Interviewer: The target is human Elongator complex protein 6 (ELP6): MFVELNNLLNTTPDRAEQGKLTLLCDAKTDGSFLVHHFLSFYLKANCKVCFVALIQSFSHYSIVGQKLGVSLTMARERGQLVFLEGLKSAVDVVFQAQKEPHPLQFLREANAGNLKPLFEFVREALKPVDSGEARWTYPVLLVDDLSVLLSLGMGAVAVLDFIHYCRATVCWELKGNMVVLVHDSGDAEDEENDILLNGLSHQSHLILRAEGLATGFCRDVHGQLRILWRRPSQPAVHRDQSFTYQYKIQDKSVSFFAKGMSPAVL

The starting nanobody, numbered sequentially along its chain, is: QVQLVESGGGLVQAGGSLRLSCAASGFTFSRYVMAWFRRAPGKEREFVAAISRSGGSTYYTDSVEGRFTISRDHAKNTVSLQMNSLRPEDTAVYYCAADTSGFWMTSRDDYDYWGQGTRVTVSA

Folding the sequences together gives this model.
């Protein structure tokens, strides 16, 4: 996890709020460092994690996790991490390896919009243990990324319905958390992307938006992070609050600078 | 230079209707979330309605839900607010606003560009 991001969010693994959906998005840049942050954060919080990785391999996340001080291999072996590897599973589902029900069976039913098996997989992965002693702090669902579902021909409504069911189970019933990544195409003609982003933003407690820089002279700055709080912690006010920082990604860390500290804009 | 120009305000009796229009220029209209805010006498600006960049998603404050309809026309670079079943409480100056963040927001501080406003008066 990135300590400087925790400082901006005023949180630590021991004190994270529960029952919340966090939306991660990126525009004209790669926001995947945010996914790695939350994966390592919740593993260090001793949470039960269900991770739906629709493109990248387990090895990819494991290599980055090692740099951030977590062993994904150990987390999976001890039952803390349930990992769905979408690319590998997609090959098995499409070609013949499985004729039985599968969480990704929507790949066989083009444009069917049937994400119920994926939801049932998530629910089963995060259901409480019957031992009488809580082994894990709370359940967490991570999805990297929902834009893949649109690219595979799912409608934005079907993806939003899937998220609604996950929220009701993971956030409301189980008092856990969700983190999802969506790519912002920035194209008004990409109506499904726009509907998905706006629908998710309405349900989100926190939005982290990584943006590419405008053309300028900011050397050693990799992008801009906009932090949007949809429901401030103050009970009397239902107003959005937003903050903007520039960031630089390094091998094991991310540095943040307040907007206006950049020499390109004074 | 970005310009937003509201029109269509006026005096109307309670229960009546008005249609506000906002003409946008000086920017690529399809890249902006568009919104309407209003300011009643002696109060701060408050959020009324917003429409997504594509026009596929709309949002309303509770007090206008079901009575007001926001729409946009990409060919004419306009955003409109159809106001039905007007009440005296809807009396305000109505402002058009625009932002590039891709998300609708309820805080006036999150919108980059504003029109000058158009007055709506609803008589009892």
């Amino acid at each position: 996890m990135f300590v400087e991001l925790n400082n901006l969010l005023n949180t630590t693994p021991d004190r994270a709020e529960q029952g919340k959906l966090t939306l991660l998005c990126d525009a004209k840049t790669d926001g995947s460092f945010l996914v790695h942050h939350f994966l390592s954060f919740y593993l260090k919080a001793n949470c039960k994690v269900c991770f739906v990785a629709l493109i990248q391999s387990f090895s990819h996340y494991s290599i980055v996790g090692q740099k951030l001080g977590v062993s994904l291999t150990m987390a999976r072996e001890r039952g803390q991490l349930v990992f769905l590897e979408g690319l590998k599973s997609a090959v098995d589902v499409v070609f013949q390896a499985q004729k039985e029900p599968h969480p990704l069976q929507f790949l066989r039913e083009a444009n069917a919009g049937n994400l119920k098996p994926l939801f049932e997989f998530v629910r089963e992965a995060l259901k409480p243990v019957d031992s009488g002693e809580a082994r894990w702090t709370y359940p967490v669902l991570l999805v990297d990324d929902l834009s893949v579902l649109l690219s595979l021909g799912m409608g934005a409504v079907a993806v939003l319905d899937f998220i609604h069911y996950c929220r009701a189970t993971v956030c409301w019933e189980l008092k856990g958390n969700m983190v999802v990544l969506v790519h912002d195409s920035g194209d008004a003609e990409d109506e499904e992307n726009d509907i998905l982003l706006n629908g998710l933003s309405h349900q989100s407690h926190l939005i982290l938006r990584a943006e590419g820089l405008a053309t300028g002279f900011c050397r050693d700055v990799h992008g801009q992070l906009r932090i949007l709080w949809r429901r401030p912690s103050q009970p009397a006010v239902h107003r959005d609050q937003s903050f903007t920082y520039q960031y630089k990604i390094q091998d094991k860390s991310v540095s943040f600078f307040a907007k206006g500290m950049s020499p390109a804009v004074l | 230079q970005v310009q937003l120009v509201e029109s269509g305000g006026g005096l109307v009796q309670a229960g009546g209707s008005l249609r506000l229009s906002c003409a946008a220029s000086g920017f690529t209209f399809s890249r902006y979330v568009m919104a309407w805010f209003r300011r009643a006498p002696g109060k701060e600006r408050e959020f009324v309605a917003a429409i997504s960049r594509s026009g596929g998603s709309t949002y309303y404050t509770d007090s206008v839900e079901g009575r007001f309809t926001i729409s946009r026309d990409h060919a004419k670079n306009t955003v409109s607010l159809q106001m039905n079943s007007l009440r005296p409480e809807d009396t305000a100056v109505y402002y058009c606003a625009a932002d590039t963040s891709g998300f609708w927001m309820t805080s006036r501080d999150d919108y980059d560009y504003w029109g000058q406003g158009t007055r709506v008066t609803v008589s009892a």

Designer: All structures and outcomes here are computed predictions, and real binding may differ.

Interviewer: Does Trp104His in the binder's CDR3 reduce affinity?

Designer: Yes, predicted affinity probably decreases. Trp104 rests against target His202, and its backbone hydrogen-bonds to target Arg230. With histidine, the binder has no reliable placement, perhaps because the smaller ring covers less surface. Trp104 stays.

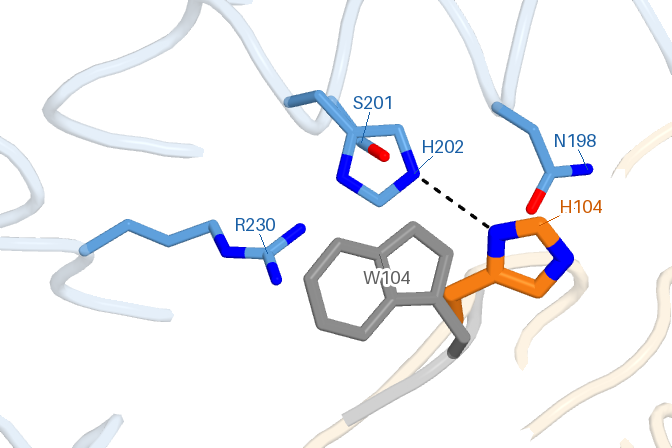
Trp104His near target His202 and Arg230, with the old side chain gray, the new one orange and target residues blue. Throughout, dashed lines are the polar contacts of just the one model drawn; the discussion ignores those that don't recur across predictions.

Interviewer: How do you rate Trp104Phe?

Designer: Most likely harmful to predicted binding. Phenylalanine keeps an aromatic ring to offer target His202, yet the binding pose is uncertain, suggesting that a ring alone is insufficient. The start remains the current lead.

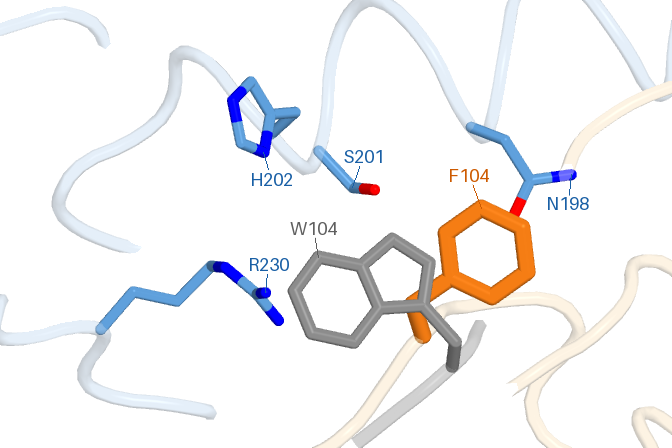
Trp104Phe near target His202 and Arg230.

Interviewer: Does the Trp104Tyr mutant bind less or more avidly than the current lead?

Designer: Far more avidly in the prediction, so it becomes the lead. Tyr104 keeps tryptophan's contacts, adds a hydrogen bond to target His202 and lies against target Arg230. Binder Met105 also reaches target Arg226, while binder Phe103 leaves target Cys25. Since phenylalanine gives no such gain, the hydroxyl plausibly makes the difference.

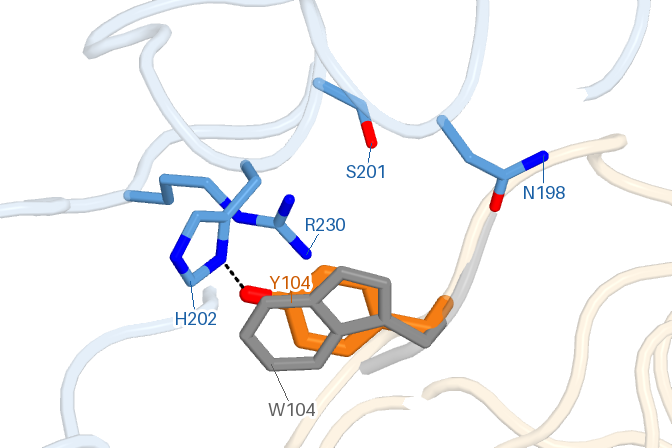
Trp104Tyr near target His202 and Arg230.

Interviewer: Gain, loss or no change from Phe103Asn+Asp110His, both in CDR3?

Designer: A large loss in predicted binding, so neither is kept. In the lead, Phe103 nestles against target Ser201, Ile207, Arg209 and Leu228, and Asp110 hydrogen-bonds to target Ser242. The mutant cannot be placed with confidence. Small, polar asparagine may suit that partly hydrophobic patch poorly, but either change could be responsible.

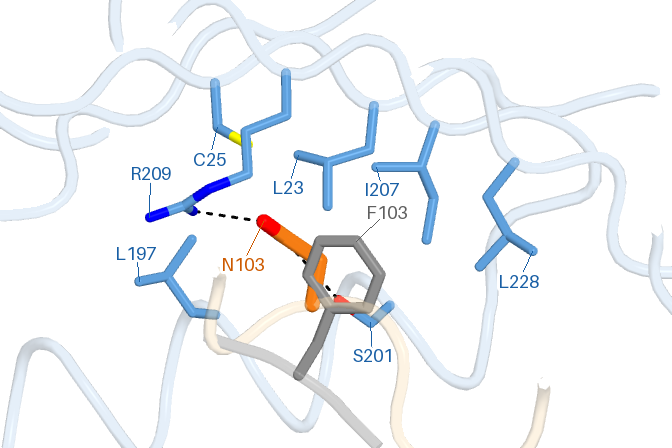
Phe103Asn among target Leu197, Ser201, Ile207, Arg209 and Leu228.

Interviewer: With Ser54Tyr+Thr106Met, would the binder hold on more firmly?

Designer: No, it is expected to hold far less firmly, and the lead stands. Ser54 in CDR2 touches target Glu191 and hydrogen-bonds to target Asp194, while Thr106 in CDR3 hydrogen-bonds to target Asp240. No dependable pose emerges for the mutant. Small hydroxyl side chains may fit these acidic spots better than bulky ones, though the two effects cannot be separated.

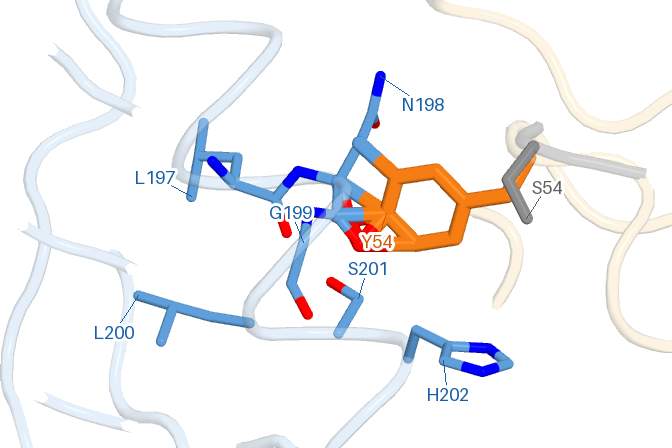
Ser54Tyr, with the old binder laid onto the new pose, near target Leu197, Asn198 and His202.

Interviewer: Is binding lost with Ser30Arg+Phe103Tyr?

Designer: No, predicted binding improves, and both changes carry forward. In CDR1, Ser30 only grazes target Ala188, whereas the longer arginine settles against it. Tyr103 keeps phenylalanine's contacts and adds target Leu197, although binder Met105 loses target Arg226. Fuller packing may explain the gain, but neither change can be credited alone.

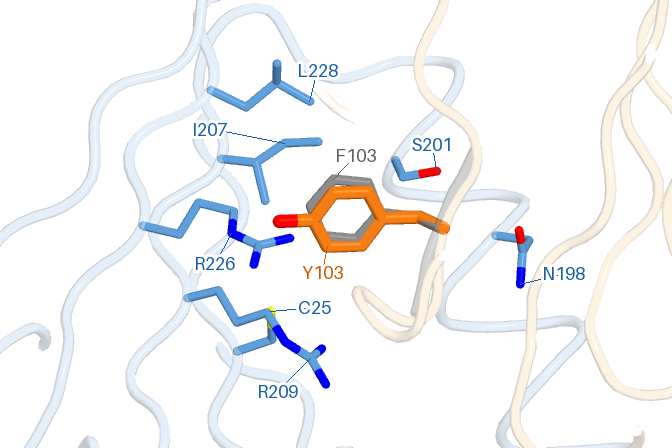
Phe103Tyr among target Ser201, Ile207, Arg209 and Leu228.

Interviewer: Does Arg30Lys reduce affinity?

Designer: No, predicted affinity seems steady, so Arg30 stays. Lysine still meets target Ala188 and adds a salt bridge to target Glu189. Binder Glu44 and Arg45 engage target Arg239, binder Thr61 bonds to target Ala236, and binder Asp110 no longer sits near the like-charged target Asp240. These contacts don't explain why the outcome is level.

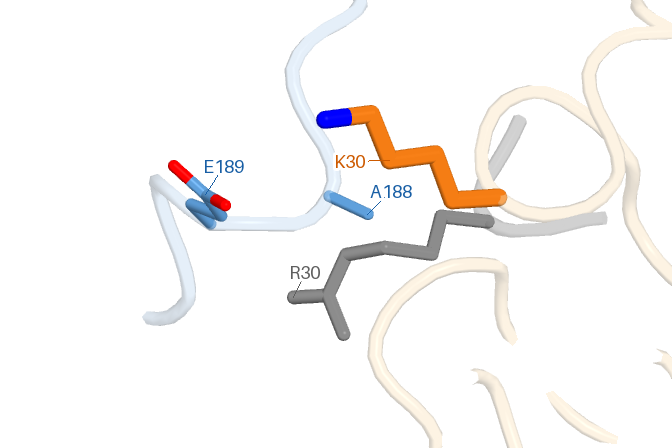
Arg30Lys beside target Ala188 and Glu189.

Interviewer: How do you rate Tyr59Lys in CDR2?

Designer: Very harmful to modelled binding, so it is dropped. Tyr59 lies against Asn198 and His202 on a target helix and hydrogen-bonds to the Asn198 backbone. With lysine, the binder's position is unresolved. A flexible, charged chain presumably cannot replace that flat ring and its hydroxyl.

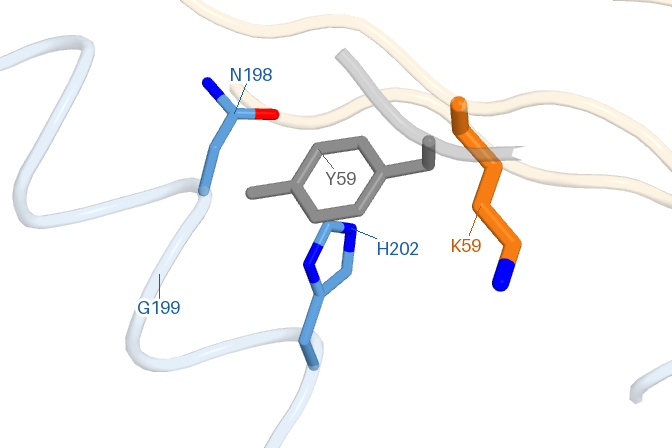
Tyr59Lys near target Asn198, Gly199 and His202.

Interviewer: Does the Arg108Met mutant bind less or more avidly?

Designer: About equally avidly, by prediction. Neither residue makes a consistent target contact from this CDR3 position, which may be why removing the charge matters little. The lead is unchanged.

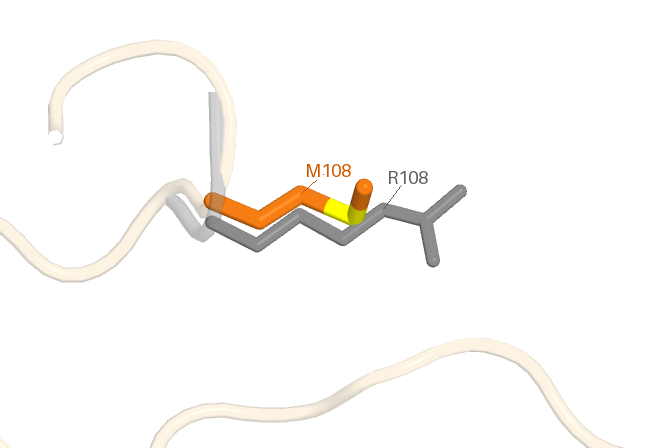
Arg108Met, with no target residue close enough to be drawn.

Interviewer: Gain, loss or no change from Arg108Pro?

Designer: A predicted gain, making this the current lead. Proline rests against target Arg239, where arginine has no steady contact. Binder Met105 meets target Leu228, the backbone of framework Arg45 bonds to target Arg239, and binder Asp110 is no longer close to target Asp240. Those last two shifts also accompany Arg30Lys without benefit, so the new packing, or proline's stiffening of the loop, seems a likelier cause.

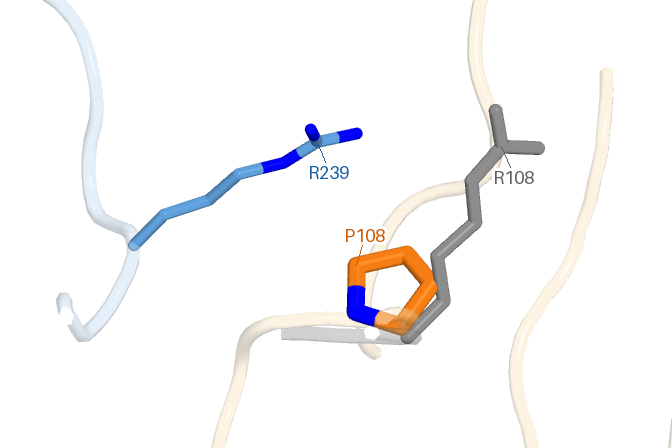
Arg108Pro beside target Arg239.

Interviewer: Would Ser57Thr+Tyr59Thr in CDR2 give a firmer hold?

Designer: No, the computed hold is weaker, and neither is kept. Thr57 presses against target Asn198, which serine only brushes. Thr59 hydrogen-bonds to target His202 but gives up tyrosine's packing and its bond to target Asn198. Despite new hydrogen bonds elsewhere, binder Tyr104 loses its bond to target His202, and binder Met105 and Pro108 lose their packing. Losing the ring at 59 would also account for Tyr59Lys, though this pair doesn't isolate it.

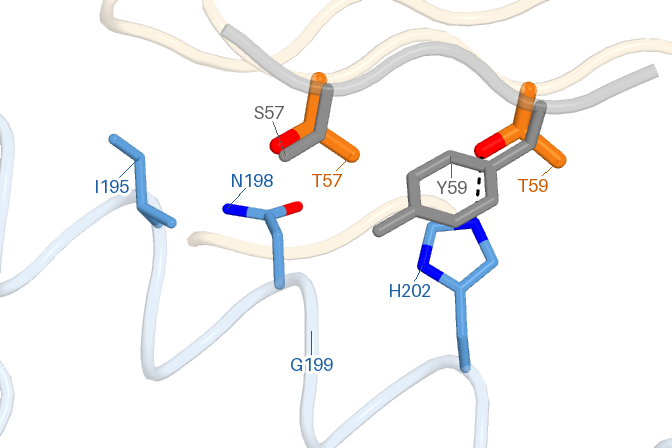
Ser57Thr+Tyr59Thr near target Ile195, Asn198 and His202.

Interviewer: Is binding lost with Tyr104Arg?

Designer: Yes, predicted binding declines sharply, so Tyr104 stays. Its contacts with target His202 and Arg230 give way to a complex too uncertain to interpret. Arginine lacks the ring and would bring positive charge near target Arg230, both plausible costs.

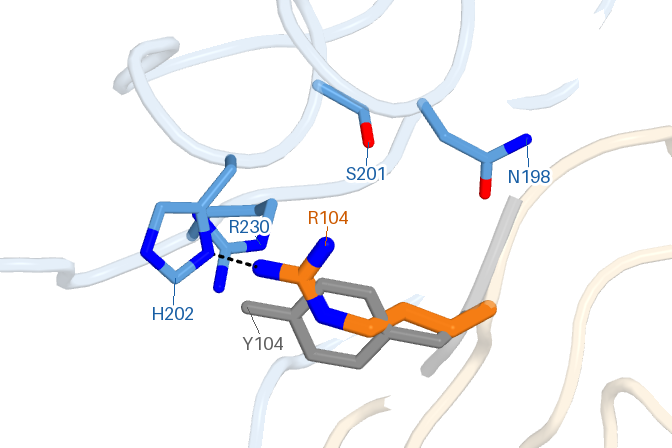
Tyr104Arg near target His202 and Arg230.

Interviewer: Does Ser54Arg reduce affinity?

Designer: Yes, modelled affinity decreases, and serine stays. Arginine forms salt bridges with target Glu189 and Glu191 and keeps the backbone bond to target Asp194. However, serine's side-chain bond to that aspartate disappears, and binder Pro108 leaves target Arg239. A close fit may matter more here than matching charges.

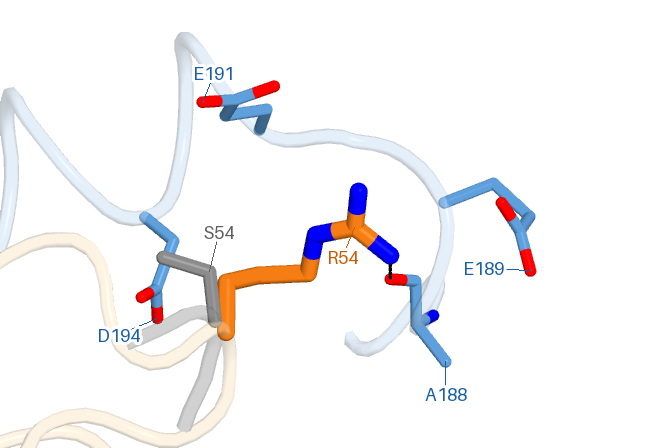
Ser54Arg near target Ala188, Glu189, Glu191 and Asp194.

Interviewer: How do you rate Met105Tyr in CDR3?

Designer: Strongly harmful to predicted binding, so it is set aside. Met105 leans on target Leu228, whereas the mutant has no trustworthy pose. A rigid ring may not fit where flexible methionine does.

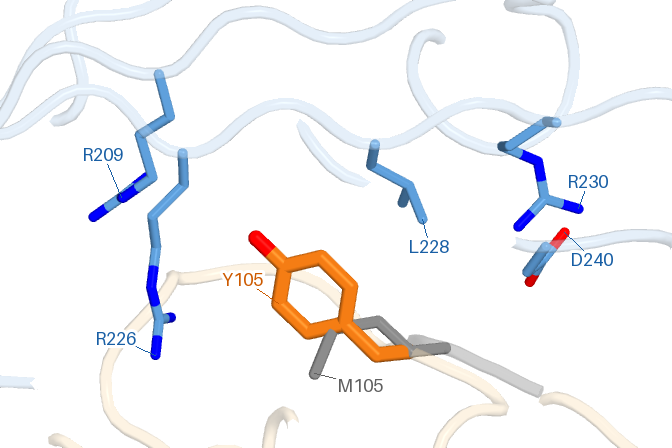
Met105Tyr near target Arg226, Leu228 and Arg230.

Interviewer: Which design ranks best overall?

Designer: The one carrying Ser30Arg+Phe103Tyr+Trp104Tyr+Arg108Pro, predicted to bind far better than the start: QVQLVESGGGLVQAGGSLRLSCAASGFTFRRYVMAWFRRAPGKEREFVAAISRSGGSTYYTDSVEGRFTISRDHAKNTVSLQMNSLRPEDTAVYYCAADTSGYYMTSPDDYDYWGQGTRVTVSA

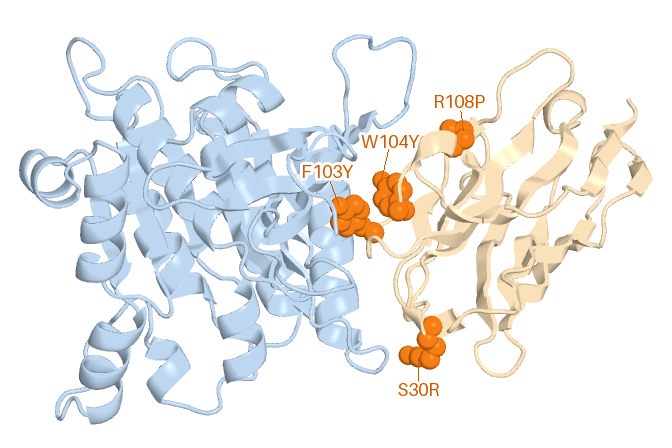
The final complex, with the target pale blue, the binder pale orange and side chains that differ from the start as orange spheres.

Interviewer: What does this target want from a binder?

Designer: The predictions favor tyrosines at binder positions 59, 103 and 104. Tyr104, the clearest single improvement, packs and hydrogen-bonds at target His202 and Arg230. Tyr59 covers target Asn198 and His202, and Tyr103 meets target Leu197, Ile207 and Leu228. Nearby in the binder, they favor flexible methionine at 105 and proline at 108, while arginine and lysine serve about equally at 30.

Polar contacts surround this core. Binder Ser52 and Ser54 bond to target Asp194, binder Thr106 to target Asp240, and binder Asp110 to target Ser242. Salt bridges join binder Arg53 to target Asp184 and Asp194, and binder Asp99 to target Arg226, though no mutant tests them.

The predictions argue against arginine at 54 or 104, lysine at 59, tyrosine at 105 and probably histidine or phenylalanine at 104. Paired changes also caution against removing the ring at 103 or adding bulk at 54 and 106. Extra salt bridges alone do not ensure a better predicted binder.